# Designing a minibinder for chorismate mutase

The target is chorismate mutase from Alphaproteobacteria.

Target sequence: MTADTQSLLAPYRDQLNEIDETLVTLVAERLTICAQVAHTKRRHGIAMMQPDRVEEVKSRCAKLGADQGLDPEFVRALYGLIIGEACALEDRIIER

Starting binder: NDAAELRRRVRRLRRAFRRERRRHHHHHGRGSRRFARFLRRAAREARRLIKRVAAVESMTNYQKFRLINQASDVERKAKEILEEIENGD

In silico complex, binder last:
Amino acid sequence: MTADTQSLLAPYRDQLNEIDETLVTLVAERLTICAQVAHTKRRHGIAMMQPDRVEEVKSRCAKLGADQGLDPEFVRALYGLIIGEACALEDRIIER
Amino acid sequence: NDAAELRRRVRRLRRAFRRERRRHHHHHGRGSRRFARFLRRAAREARRLIKRVAAVESMTNYQKFRLINQASDVERKAKEILEEIENGD
């Protein structure tokens, strides 16, 4: 009986599935906090779009990733998607 | 109106930056003074566009983010290359 692809890769796929569950959960938790920030901004008349803060987050996360061997441009792209979704959430909270 | 104009300006900035980088960065840095001047102008234009986009009432927060992200990319890369030119010369 020869080992097949599924048998050989299943342990790694199981580990990746567990990691993906944690990743998705953390992104969802981050969006929940972003929603609270958006409500606070609305209450206090603070502008929703904060370009310097956006760049600060991207730069900090890129640096964290680089310290762990990740390509800084990859991390910036990843956070571009995450922050973009947060901006879309803010639009829904404001209804624009 | 304003949103469409700003989209066009961000697109033009990105294209100009890619074009000038290709011309000078791959082939020995000849004309470094002229390239540095271009980079300074590009970074200043990017910063102006970020501020104008952030203030546009007719854009959603997501639309603003898309353009600001693109302009910020040019600003950051231009400044990084300028730093290399000034330090490595």

Every structure here, and every gain, loss or tie in binding, is computed rather than measured.

## Round 1

Which way does predicted binding move when the starting binder, our first reference, takes E5L/Y62R/I68Y?

Prediction: Sharply downward.

In the reference, binder Y62 lies against target G84 and A88, binder I68 rests on target M49 and P51, and E5 has no lasting contact. The variant cannot be placed reliably on the target. Disturbing those nonpolar contacts is a plausible cause, but no substitution is tested alone.

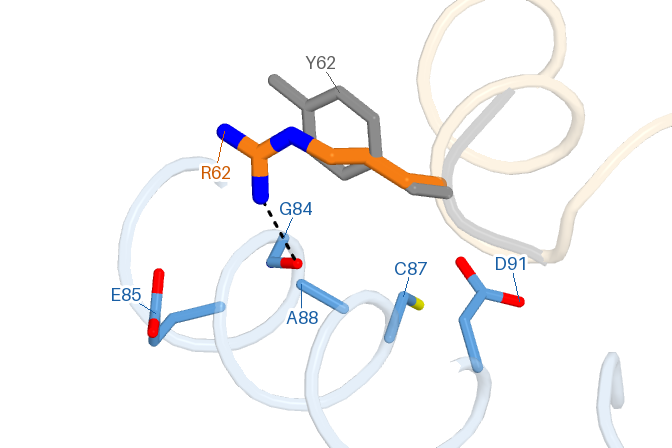
Y62R near target G84, A88 and D91, with the old side chain gray, the new one orange and target residues blue. Here and below, any dashes link polar atoms that lie close in one sampled model; the text counts only contacts that most of the models share.

## Round 2

What is your view: does D2E/A54E/Y62R push the modelled affinity up or down?

Prediction: Down.

Binder position 2 stays clear of the target, and E54 touches target P51 as alanine did. Binder R62 keeps the backbone hydrogen bond to target D91 and the contact with A88, but leaves G84. Binder N61 also shifts from target M49 and E90 toward D91. Arginine may cover the small G84 and A88 less well than a flat ring does.

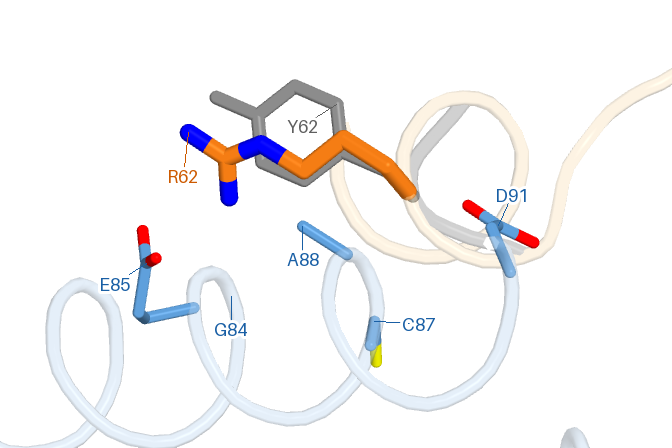
Y62R beside target G84, A88 and D91.

## Round 3

If I introduce Y62W/R76I, does computed binding go down?

Prediction: Yes, it drops.

Binder W62 keeps target G84 but loses A88. Replacing binder R76 gives up a salt bridge to target E73 and removes a positive charge from beside the target's own R76. The isoleucine touches target E55 and R76, while binder D73 gains salt bridges to target K58 and R76. These look like useful gains, so the contacts do not fully explain the decline.

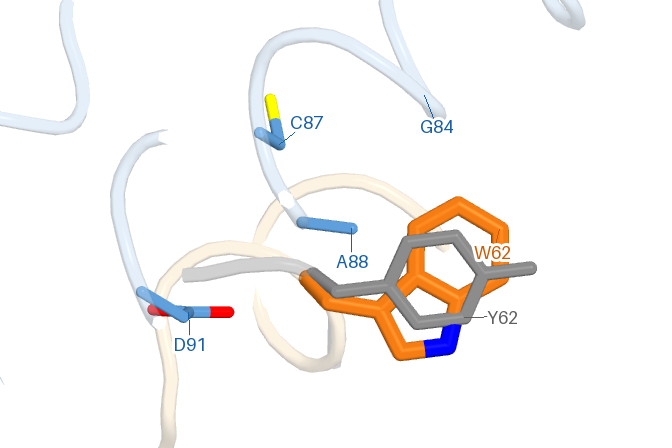
Y62W beside target G84, A88 and D91.

## Round 4

Is the A54Y/F65H/R76E variant expected to retain less affinity than the reference?

Prediction: Yes, it retains less.

Binder F65 normally spreads across target V54, G80, I83, G84 and C87. Histidine hydrogen-bonds to the glycine backbones but no longer reaches V54, and may be too polar for this patch. Binder E76 puts a negative charge near target E55, a likely repulsion. Binder Y54 adds contact with target M49, but binder I68 loses it.

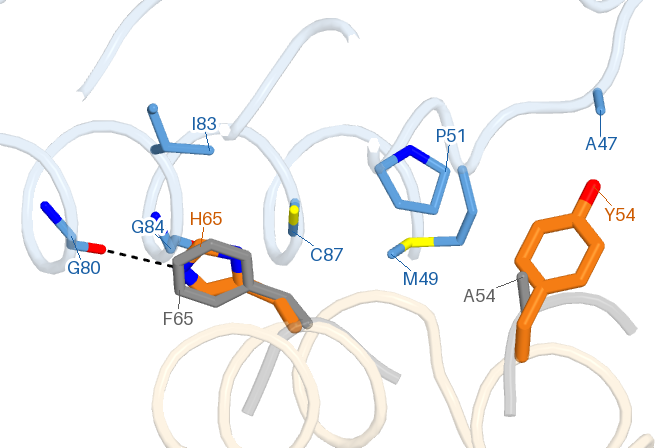
F65H and A54Y with target M49, P51, G80, I83, G84 and C87.

## Round 5

Does Y62W/I68A make this a weaker binder in the model?

Prediction: Yes, weaker.

This time binder W62 preserves the tyrosine's contacts. Binder A68, however, only grazes target M49 and misses P51. Although binder F65 picks up M49, the short alanine probably leaves this hydrophobic surface poorly covered. A cost from tryptophan cannot be excluded.

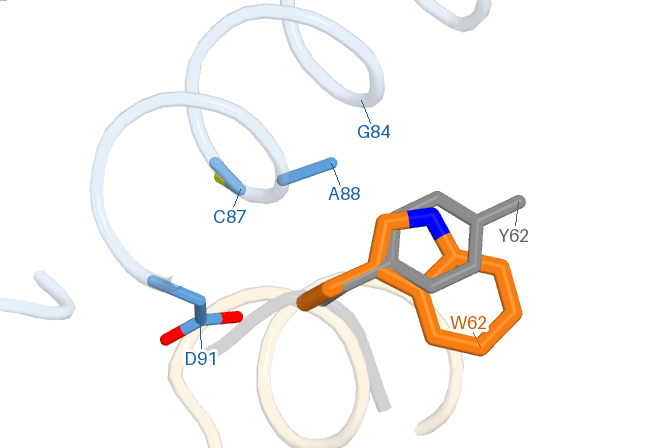
Y62W with target G84, C87, A88 and D91.

## Round 6

In which direction does R76Y move predicted binding?

Prediction: Upward, and this variant becomes the reference.

Binder Y76 lies against target R76 without arginine's like charge. The old salt bridge to target E73 goes, but binder K77 forms one instead. Binder D73 leaves the like-charged target E73 and pairs with target K58 and R76, while binder R47 loses its bridge to target D52.

The substitution earns the credit, probably through better charge pairing nearby. Similar D73 bridges appeared in round 3, though, so they do not guarantee a gain.

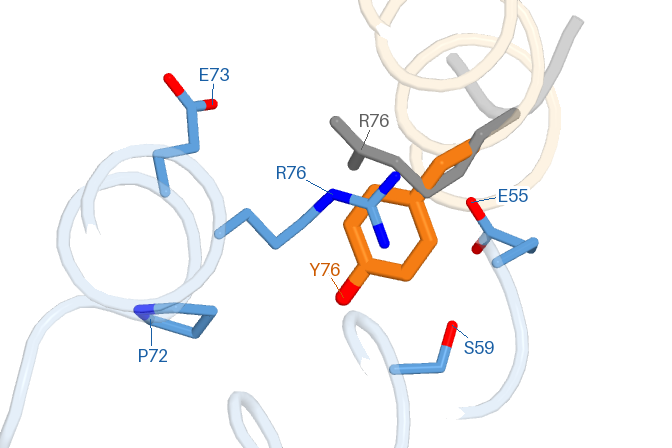
R76Y among target E55, E73 and R76.

## Round 7

Would you expect F65L to raise or lower the computed affinity?

Prediction: Lower it.

Leucine still touches target V54, I83, G84 and C87, but not G80. Binder N61 also loses its contact with target M48 and its hydrogen bonds to M49 and E90, gaining one to D91. Hydrophobicity alone seems insufficient here: the broad phenyl ring may both cover the patch and keep N61 seated.

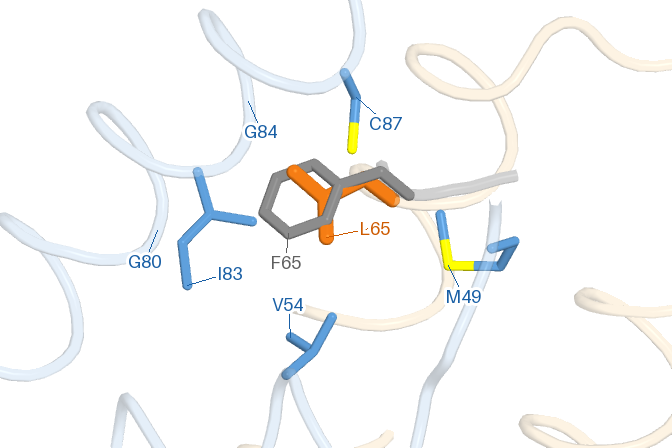
F65L against target V54, G80, I83, G84 and C87.

## Round 8

Suppose I make I50S/S72T/D73Y: does modelled binding fall?

Prediction: Yes, steeply.

Binder Y73 trades the aspartate's salt bridges with target K58 and R76 for a hydrogen bond to target E73. Binder S50 scarcely reaches target P51, where isoleucine sat snugly, and T72 only brushes the target, as serine did. Binder R47 regains target D52, but the lost charge pairing and nonpolar cover likely outweigh that.

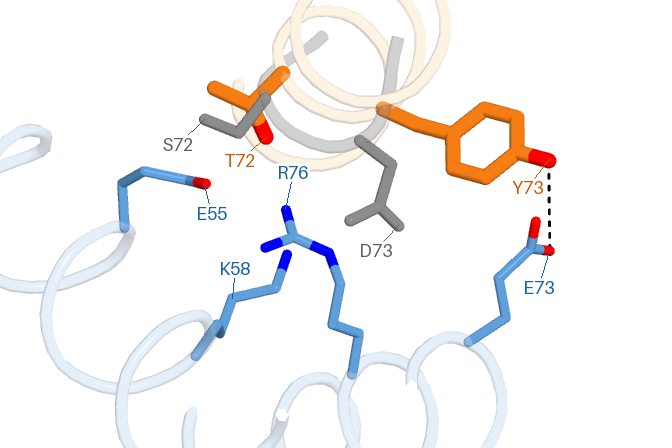
D73Y and S72T near target E55, K58, E73 and R76.

## Round 9

Does the T60Y/K64V variant hold less predicted affinity than the reference?

Prediction: Yes, far less.

In the reference, binder T60 sits in a loop and skims target D91, while binder K64 leans on target M49. The variant has no trustworthy bound structure, so any explanation is tentative. Tyrosine may crowd the loop, or valine, which is short and less suited to helices, may fail to replace lysine's long hydrocarbon stem.

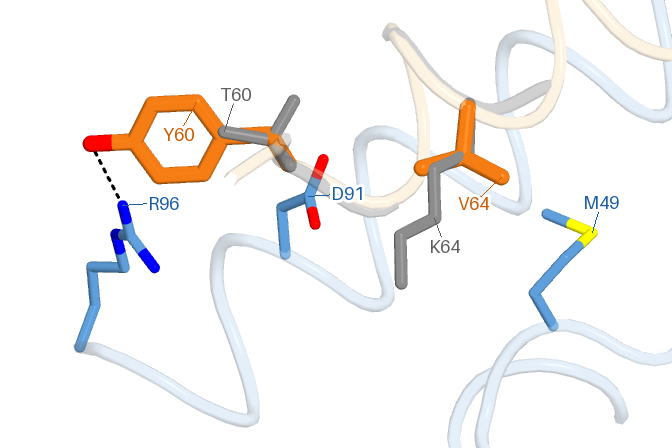
T60Y and K64V near target M49 and D91.

## Round 10

Is binding expected to weaken with F65R/Y76F/K77R?

Prediction: Yes, greatly.

The model finds no dependable arrangement for the complex. At binder positions 76 and 77, which faced target R76 and E73, the substitutions are chemically mild. F65R brings a charge to the hydrophobic patch around target I83 and C87, making it the likeliest cause, though an unproven one.

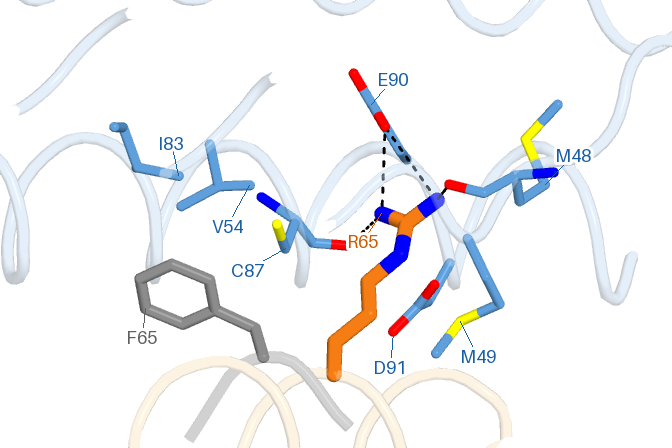
F65R near target M49, V54, I83 and C87.

## Round 11

Where does N1G/A54N/A71L take computed binding?

Prediction: Upward, giving us a new reference.

Binder N54 keeps alanine's contact with target P51 and extends to M49, which binder F65 now touches too. Binder positions 1 and 71 have no persistent target contact before or after. Closer cover of M49 may explain the gain, although L71 could also help by stabilizing its helix.

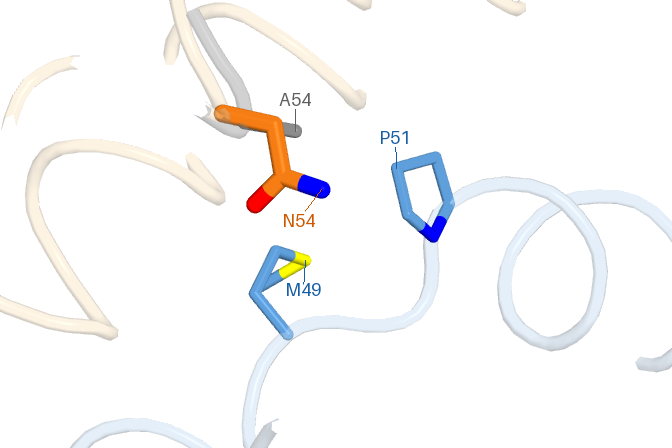
A54N beside target M49 and P51.

## Round 12

What do you think: does H28G nudge the predicted affinity up or down?

Prediction: Neither, it seems, so H28 stays.

This binder position lies in a loop, and neither histidine nor glycine engages the target. A largely neutral result fits a site away from the interface.

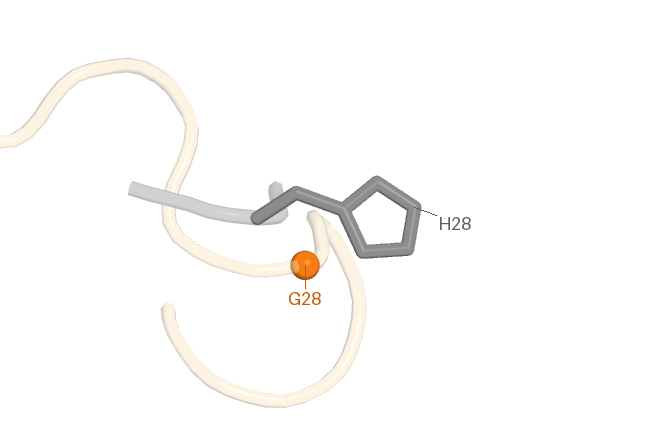
H28G, with no target residue close enough to draw.

## Round 13

If I bring in K64H/I68M, does modelled binding decline?

Prediction: Yes, by a wide margin.

Binder K64 and I68 both rested on target M49. Histidine loses steady contact altogether, and methionine keeps only target P51. Binder N61 also lets go of target M49 and E90, and binder I50 slips off P51. Uncovering M49 probably costs much, even though position 68 remains hydrophobic.

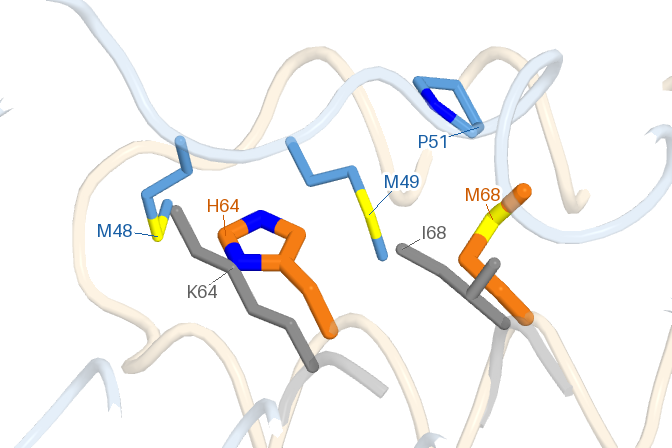
I68M and K64H near target M48, M49 and P51.

## Round 14

Is S72L/Y76K expected to leave less affinity than the reference has?

Prediction: No, it gives more, and becomes the reference.

Binder S72 hardly met the target, whereas leucine settles against target V54 and E55, taking over V54 from binder F65. Binder K76 touches target E55 as well as R76, and binder N54 gains a hydrogen bond to the target M49 backbone.

Leucine plausibly fills unused space. Lysine restores a positive charge near target R76, so neutrality is not required at binder position 76, perhaps because acidic E55 is close. The two contributions cannot be separated.

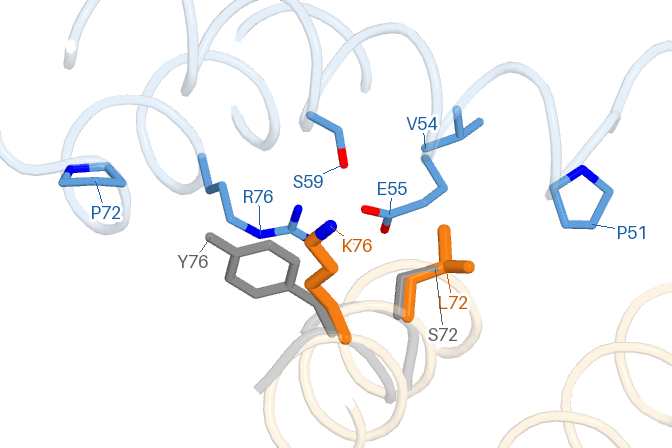
Y76K and S72L with target V54, E55 and R76.

## Round 15

Does R47K/N61F/F65Y weaken predicted binding?

Prediction: Yes, it does.

Binder R47 has its salt bridge to target D52 in the reference, and lysine loses it. Binder F61 keeps asparagine's packing but cannot make its side-chain hydrogen bond to target E90. Binder Y65 adds contact with target V54 and a hydrogen bond to the G80 backbone, while binder K64 leaves target M49. The losses apparently outweigh what tyrosine adds.

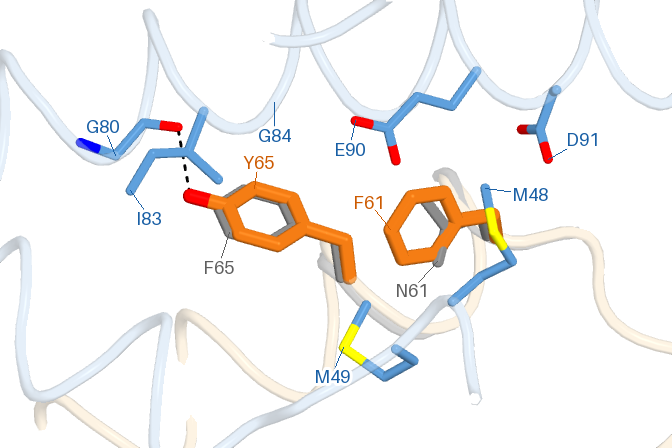
F65Y and N61F with target M48, M49, G80, I83 and E90.

## Round 16

Which way does N54Q/N69D/K77R shift computed binding?

Prediction: Downward.

Binder Q54 keeps target P51 but loses both the packing and the backbone hydrogen bond with M49, perhaps because it is too long. Binder R77 drops lysine's salt bridge to target E73. Binder D69 turns a hydrogen bond with target K58 into a salt bridge, which seemingly does not compensate.

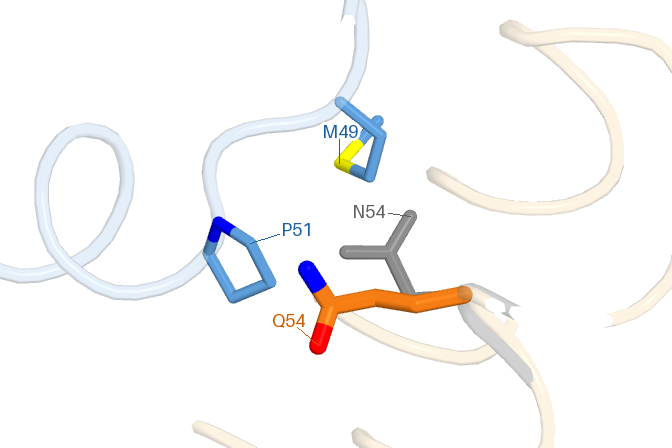
N54Q beside target M49 and P51.

## What this target wants from a binder

The best design comes from round 14. It carries N1G/A54N/A71L/S72L/R76K and is predicted to bind far better than the start, with a confidently modelled interface.

Final binder: GDAAELRRRVRRLRRAFRRERRRHHHHHGRGSRRFARFLRRAAREARRLIKRVNAVESMTNYQKFRLINQLLDVEKKAKEILEEIENGD

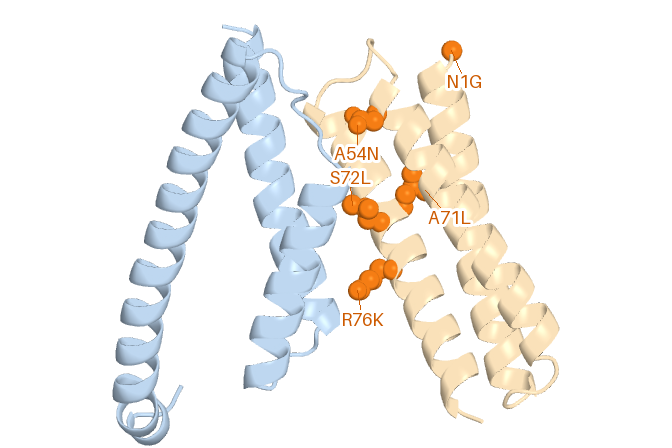
The final complex, with the target pale blue, the binder pale orange and side chains that differ from the start as orange spheres.

The predictions favor close nonpolar cover, mostly from the binder's third helix. That means phenylalanine at binder position 65 over target G80, I83, G84 and C87, tyrosine at 62 over target G84 and A88, and leucine at 72 against target V54 and E55. Binder I50, K64 and I68 supply the carbon-rich side chains that cover target M49 and P51.

They also favor well-placed polar partners. Asparagines at binder positions 54, 61 and 69 hydrogen-bond to the target's M49 backbone, E90 and K58, respectively. Binder R47 pairs with target D52, binder D73 with target K58 and R76, and binder K77 with target E73. At binder position 76, tyrosine is preferred to arginine, and lysine does well alongside L72.

The predictions argue against uncovering target M49 or P51, putting a smaller or charged side chain at binder position 65, placing an acid beside target E55, and giving up binder D73's charge pairing. Most of these lessons rest on combined substitutions, so they are less certain than the isolated results for R76Y and F65L.